Client: What is the starting design, and how does it sit on its target?

Consultant: It is a 90-residue minibinder against the protein-export chaperone SecB from Glutamicibacter. All structures and binding effects here are computed predictions, not measurements.

Client: The target sequence I have is: MTDERQVAARLAAHAEMIDVRMVQASFEHQEFPDPGTIDYELHISPEARMDDSSSALVTSAKFIVDMKQDSDGETIDIAHIEFVFAGMYKMIDKIHVEDEEVKAFANTTGVFALYPYAREYVQDVTSRLGLPSLTLGLYKIPTDGPDQ

And the starting binder: MDELLAAALEFLFGDGEGSNASKQRLLKYVYEDFVNMLQYYGDVDDDDIDEFREEFIEIIKEPSASDVKAIVQKLHKLFNKFLAKIAEKQ

Backbone model:
């Protein structure tokens, strides 16, 4: 838990990213916005897996962005944007890696490395669809403490 | 400091047309998110960030680097270099 950063950093220091790809994407323009502020919710579902020989590591993350607007006490759905990026890594040298370390990597470096692509994609898609351009904020990993 | 990176990106890609605008945005986000990631992994001081930024700018300025994927791969190697330095301090 408090070791997640050090556990992930150890694996990250031995993994070299060799490719990033968008695996799937969909979007749905739901309602036209009224004048005013549009809010969004972002949900990220990261995964990673190490191959059987511990020579390659693949991460992925599903990003879901829901754009919403409060209008006269009602929340209206503006757009639903959903996509997956995957990152491929080679291991610089063979190290012993536990499943817990792969999970920690997925939640940290795995997301951080894909996030710039997500930010660029969302800004591009919202602009091309005639929606207000949306730039996602910086990704913050919640601290895994009992109260934090 | 972000002003220096913004100026470099504007100089290299700033005609604002088509794929150059997307490259400029992606590289800007890569820098911001990588600095954020370094700060997550450890206590980085201003000298560490300045050194990272200088090397980042040198990589994106390479005249042979027209392929954004190749540039980003080099930037991941740079990130791993600094991650190792930060991990040793802890």

Consultant: Binder helix 2 lies along a helical face of the target, from Glu120 and Arg119 past Pro116 to Thr108 and Arg5. Helix 4 runs beside the target strand spanning Ala15 to Val20. Each mutant is compared with the baseline, the best binder so far.

Client: What does Glu32Asp do in helix 2?

Consultant: The modelled interface deteriorates sharply. Glu32 forms a salt bridge with target Arg119. Aspartate keeps the charge on a shorter arm, but the mutant cannot be placed reliably, so no contacts explain the drop.

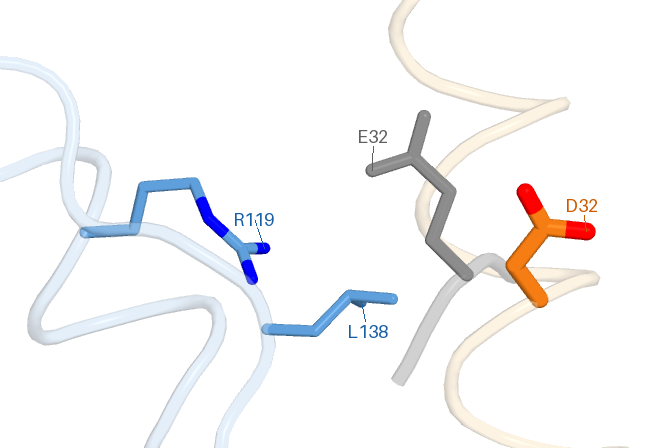
Glu32Asp near target Arg119 and Leu138, with the old side chain gray, the new one orange and target residues blue. Dashes in these pictures mark polar contacts in a single prediction; the discussion ignores those that don't recur across predictions.

Client: And Glu32Gln?

Consultant: It is predicted to bind more weakly. Glutamine keeps the length without the charge and only grazes target Arg119 and Leu138. The salt bridge goes, though that need not be the cause.

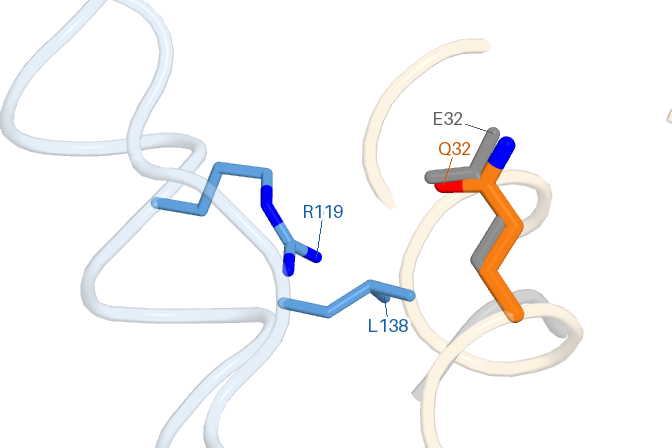
Glu32Gln with target Arg119 and Leu138.

Client: What about Tyr41Gly, further along helix 2?

Consultant: The mutant is inferior by the score. Tyr41 rests against target Arg5, Ala8 and Ala9 and hydrogen-bonds to Thr108 and Thr109. Glycine holds none of these, and binder Tyr40 also loses target Thr108 and Phe112. New contacts elsewhere apparently cannot compensate.

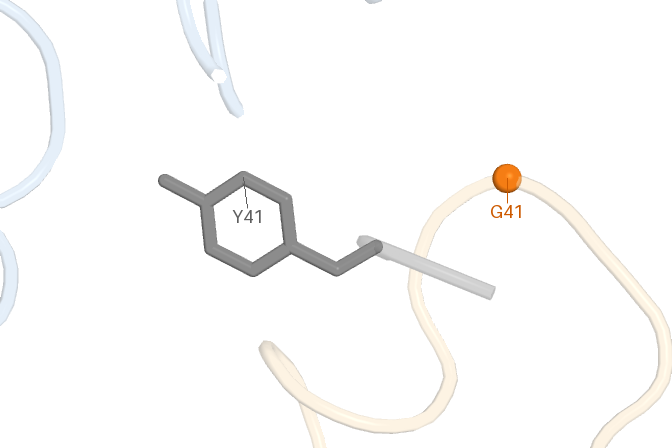
Tyr41Gly, with the old binder overlaid on the new pose and no target residue close enough to draw.

Client: How does Val30Ala fare in the same helix?

Consultant: It is predicted to bind more tightly and becomes the baseline. Both side chains touch target Pro116, and binder Leu83 loses target Ala12, so the contacts do not explain the gain. Alanine may fit more easily against the proline, and it favors helices more than valine does.

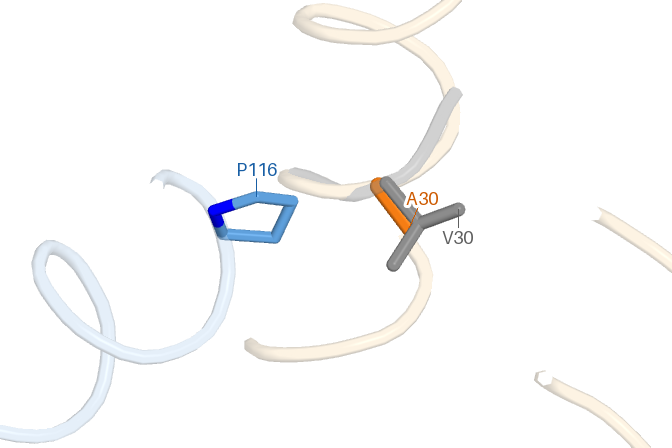
Val30Ala beside target Pro116.

Client: What happens with Tyr41Phe?

Consultant: The modelled interaction gets weaker. Without the hydroxyl, the hydrogen bonds to target Thr108 and Thr109 disappear, and the ring retains only Arg5. The hydroxyl probably holds the ring in place.

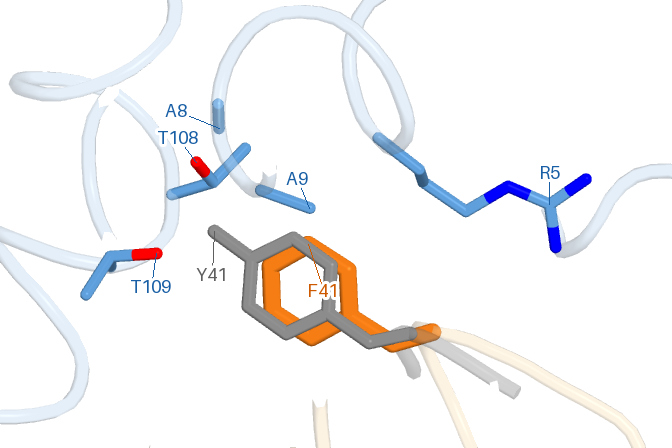
Tyr41Phe with target Arg5, Ala8, Ala9, Thr108 and Thr109.

Client: And Glu32Ala?

Consultant: The score is essentially unchanged, so Glu32 stays. Alanine merely brushes target Arg119 and Leu138, suggesting that this salt bridge is dispensable. Its loss alone therefore cannot readily explain the aspartate and glutamine results.

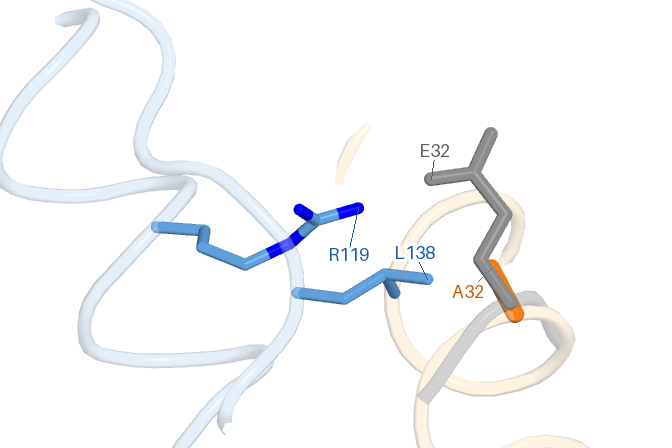
Glu32Ala with target Arg119 and Leu138.

Client: What does Asn80Met do in helix 4?

Consultant: The modelled interface deteriorates. Asn80 hydrogen-bonds to the backbone of target Ala15. Methionine trades that for contacts with Ala12, Tyr89, Phe105 and Thr109, while binder Lys77 loses its salt bridge to target Glu16. Extra nonpolar contact seems a poor exchange for those polar links.

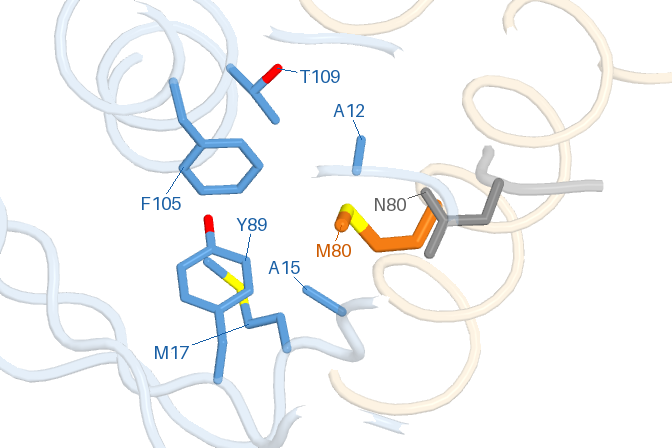
Asn80Met among target Ala12, Ala15, Tyr89, Phe105 and Thr109.

Client: And Asn80Tyr?

Consultant: Predicted binding is much weaker. Tyrosine meets target Ala12 and Thr109 and hydrogen-bonds to Tyr89, but the Ala15 bond again goes. Binder Tyr40 and Tyr41 also lose contacts, so bulk here may disturb helix 2.

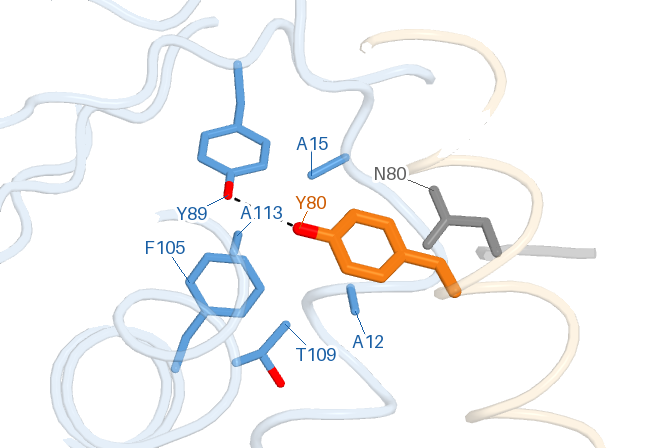
Asn80Tyr among target Ala12, Ala15, Tyr89 and Thr109.

Client: How about Tyr41Arg?

Consultant: By the score it is far inferior. Arginine makes no lasting contact in place of the tyrosine's, and binder Met37 and Tyr40 lose some of theirs. A flexible positive side chain probably sits poorly near target Arg5.

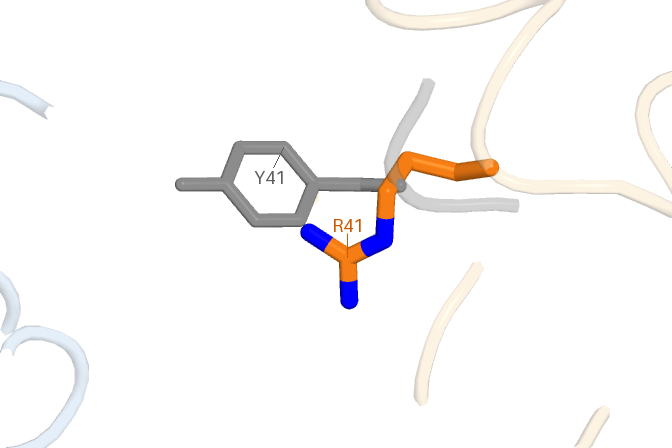
Tyr41Arg, with the old binder overlaid on the new pose and no target residue within drawing range.

Client: What comes of Asp33Lys in helix 2?

Consultant: The modelled interaction gets much weaker. Asp33 lies against target Tyr115 and Pro116 and forms a salt bridge with Arg119. The mutant has no dependable pose, but repulsion between lysine and that arginine is a plausible cause.

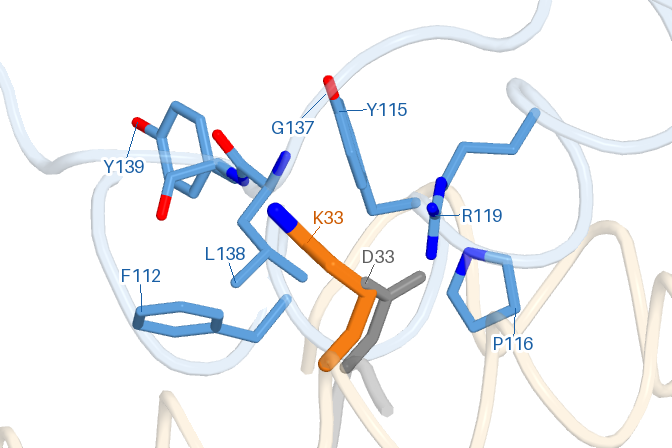
Asp33Lys overlaid on the earlier design's pose, near target Tyr115, Pro116 and Arg119.

Client: And Tyr41His?

Consultant: It is predicted to bind far more weakly. Histidine touches target Arg5 and Ala9 and hydrogen-bonds to the Arg5 backbone, but it seems too short to reach Thr108 and Thr109 as tyrosine does.

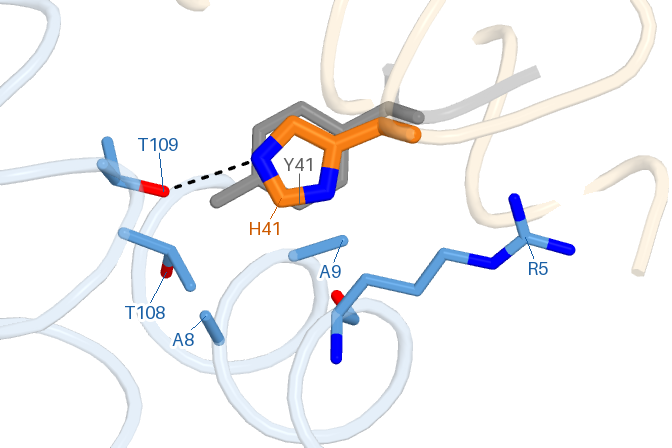
Tyr41His with target Arg5, Ala8, Ala9, Thr108 and Thr109.

Client: What about Tyr29Asp, also in helix 2?

Consultant: This mutant is inferior by the score. Tyr29 covers target Pro116, Arg119, Glu120 and Thr135 and hydrogen-bonds to Gln123. Aspartate gains a salt bridge to Arg119, but the binder shifts, and its Ser22 and Arg25 lose their bonds to target Glu120. The broad ring probably helps set the pose.

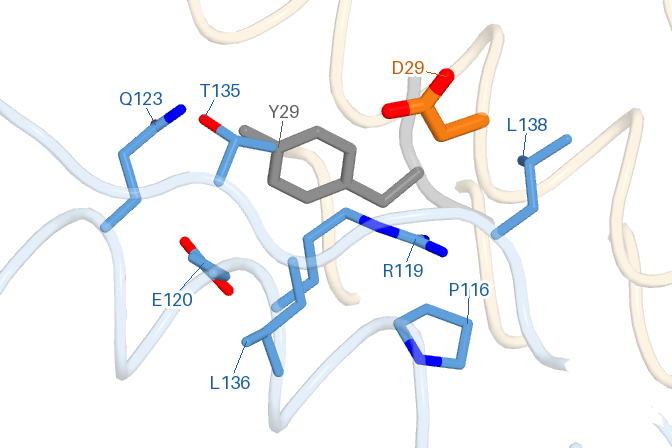
Tyr29Asp with target Pro116, Arg119, Glu120, Gln123, Thr135 and Leu138.

Client: What does His76Phe do in helix 4?

Consultant: The modelled interface improves greatly, and this mutant becomes the baseline, keeping Ala30. Histidine touches target Met17 and Ala113, whereas phenylalanine reaches Glu16, Met17, Tyr89 and Thr109. A larger, nonpolar ring probably fills this partly hydrophobic hollow better. Binder Asn36 also gains target Phe112, although binder Tyr41 loses its bond to the target's Thr109 backbone.

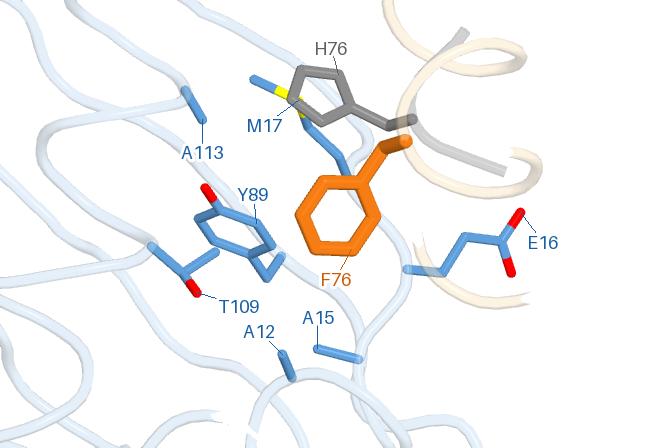
His76Phe among target Glu16, Met17, Tyr89, Thr109 and Ala113.

Client: And Arg25Glu in helix 2?

Consultant: Predicted binding weakens greatly. Arg25 forms a salt bridge with target Glu120 and touches Gln123. Glutamate, likely repelled by Glu120, hydrogen-bonds to Thr135 instead. The binder moves, and its Leu26 leaves target Pro116 and Tyr117.

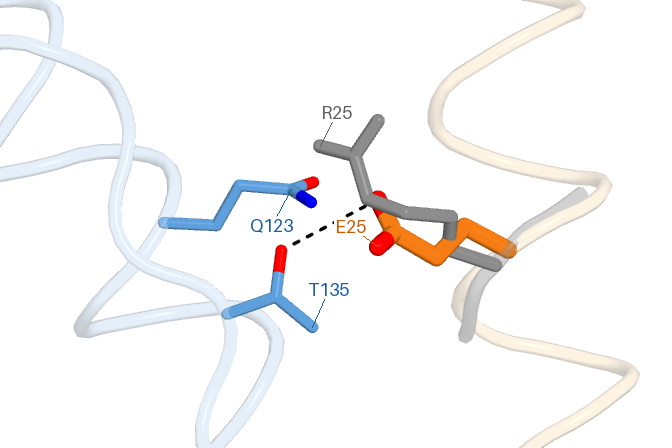
Arg25Glu near target Gln123 and Thr135, with the old binder overlaid on the new pose.

Client: How does Ala87Val in helix 4 fare?

Consultant: The modelled interaction is about as strong as before, and the baseline stands. Neither residue keeps hold of the target, so the added bulk presumably has little to act on.

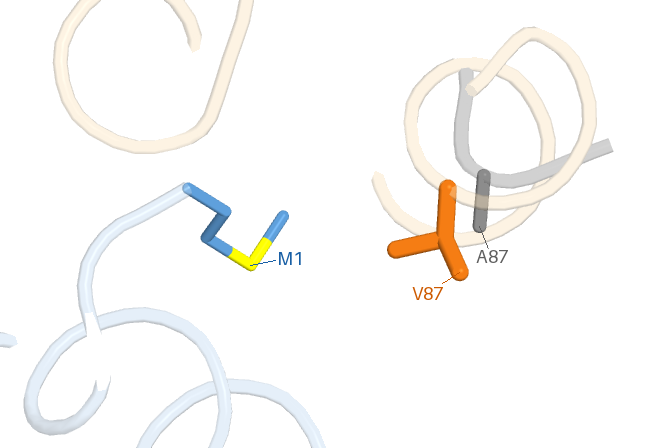
Ala87Val near target Met1.

Client: And Phe76Tyr?

Consultant: It is level by the score, so Phe76 stays. Tyrosine keeps the same target partners and adds a hydrogen bond to the Ala12 backbone. The ring seems to supply the benefit, with the hydroxyl simply tolerated.

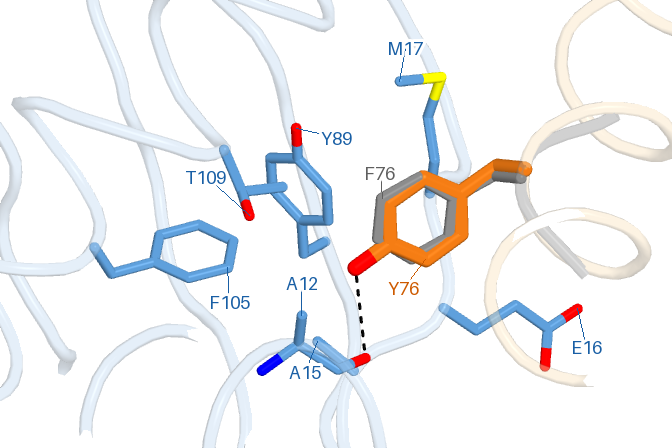
Phe76Tyr among target Ala12, Glu16, Met17, Tyr89 and Thr109.

Client: What happens with Asp33Met?

Consultant: The modelled interface deteriorates badly. Methionine keeps target Tyr115 and Pro116 and adds Phe112, Leu138 and Tyr139, but it cannot form the Arg119 salt bridge. Together with the lysine result, this suggests that the negative charge matters more than extra contact.

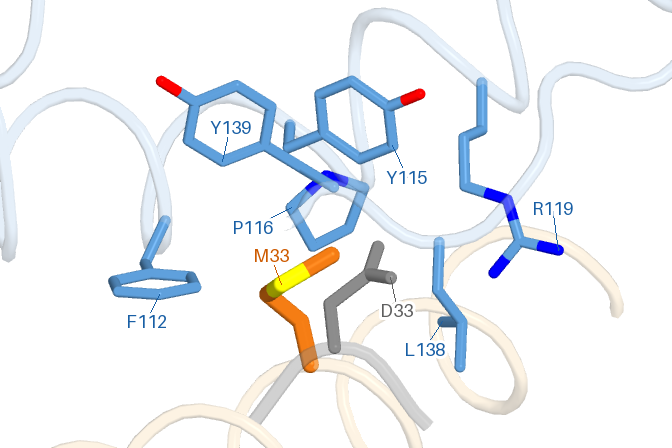
Asp33Met with target Phe112, Tyr115, Pro116, Arg119, Leu138 and Tyr139.

Client: What about Gln73Leu in helix 4?

Consultant: Predicted binding hardly changes, and the substitution is not kept. Glutamine hydrogen-bonds to the backbone of target Ile18, while leucine leans on Met17 and Ile18. Nonpolar contact may roughly offset the lost bond.

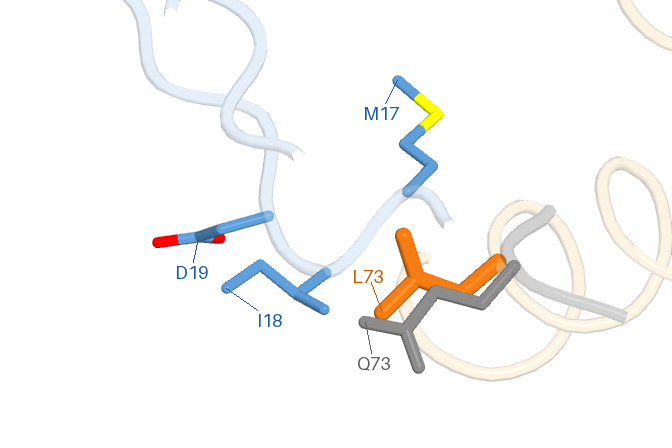
Gln73Leu beside target Met17, Ile18 and Asp19.

Client: And Tyr41His, now with Phe76 present?

Consultant: It is again far inferior by the score. Histidine touches only target Arg5, giving up Ala8, Ala9 and the bonds to both threonines. The gain in helix 4 apparently cannot cover that loss.

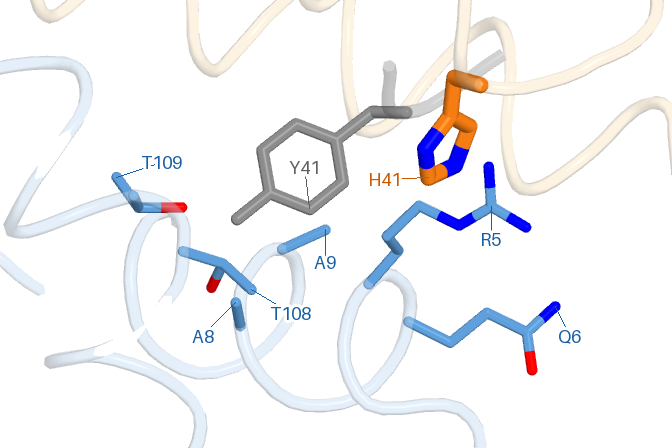
Tyr41His with target Arg5, Gln6, Ala8, Ala9, Thr108 and Thr109.

Client: Which design is best overall?

Consultant: Val30Ala/His76Phe, which has a confidently modelled interface and is predicted to bind much more tightly than the starting design.

Its sequence is: MDELLAAALEFLFGDGEGSNASKQRLLKYAYEDFVNMLQYYGDVDDDDIDEFREEFIEIIKEPSASDVKAIVQKLFKLFNKFLAKIAEKQ

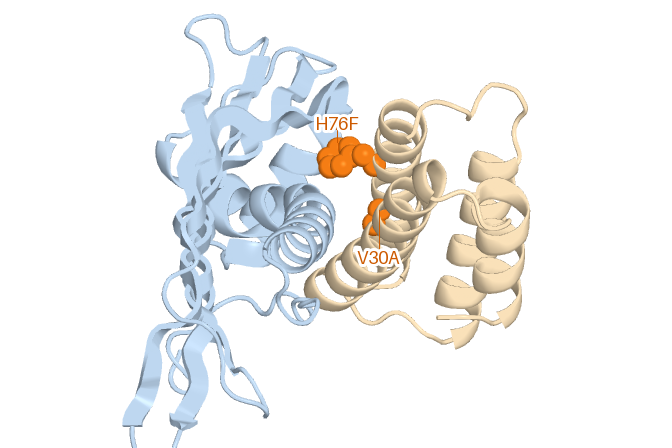
The final complex, with the target pale blue, the binder pale orange and the substituted side chains as orange spheres.

Client: So what does this target want from a binder?

Consultant: In helix 2, the predictions favor complementary charges: Arg25 facing target Glu120, and Asp33 facing target Arg119. They also favor the broad ring of binder Tyr29, a small Ala30 against target Pro116, and Tyr41, whose hydroxyl reaches target Thr108 and Thr109. In helix 4, they favor phenylalanine or tyrosine at 76, against target Met17 and Tyr89, and a compact, polar Asn80 bonded to the target backbone.

Binder positions 73 and 87 tolerate the substitutions tried, and 32 accepts alanine, though aspartate and glutamine fare worse. The predictions argue against reversing the charge at 25 or 33, replacing Tyr29 or Tyr41, and adding bulk at 80. At 33 and 80, touching more of the target does not make up for losing a well-placed polar bond.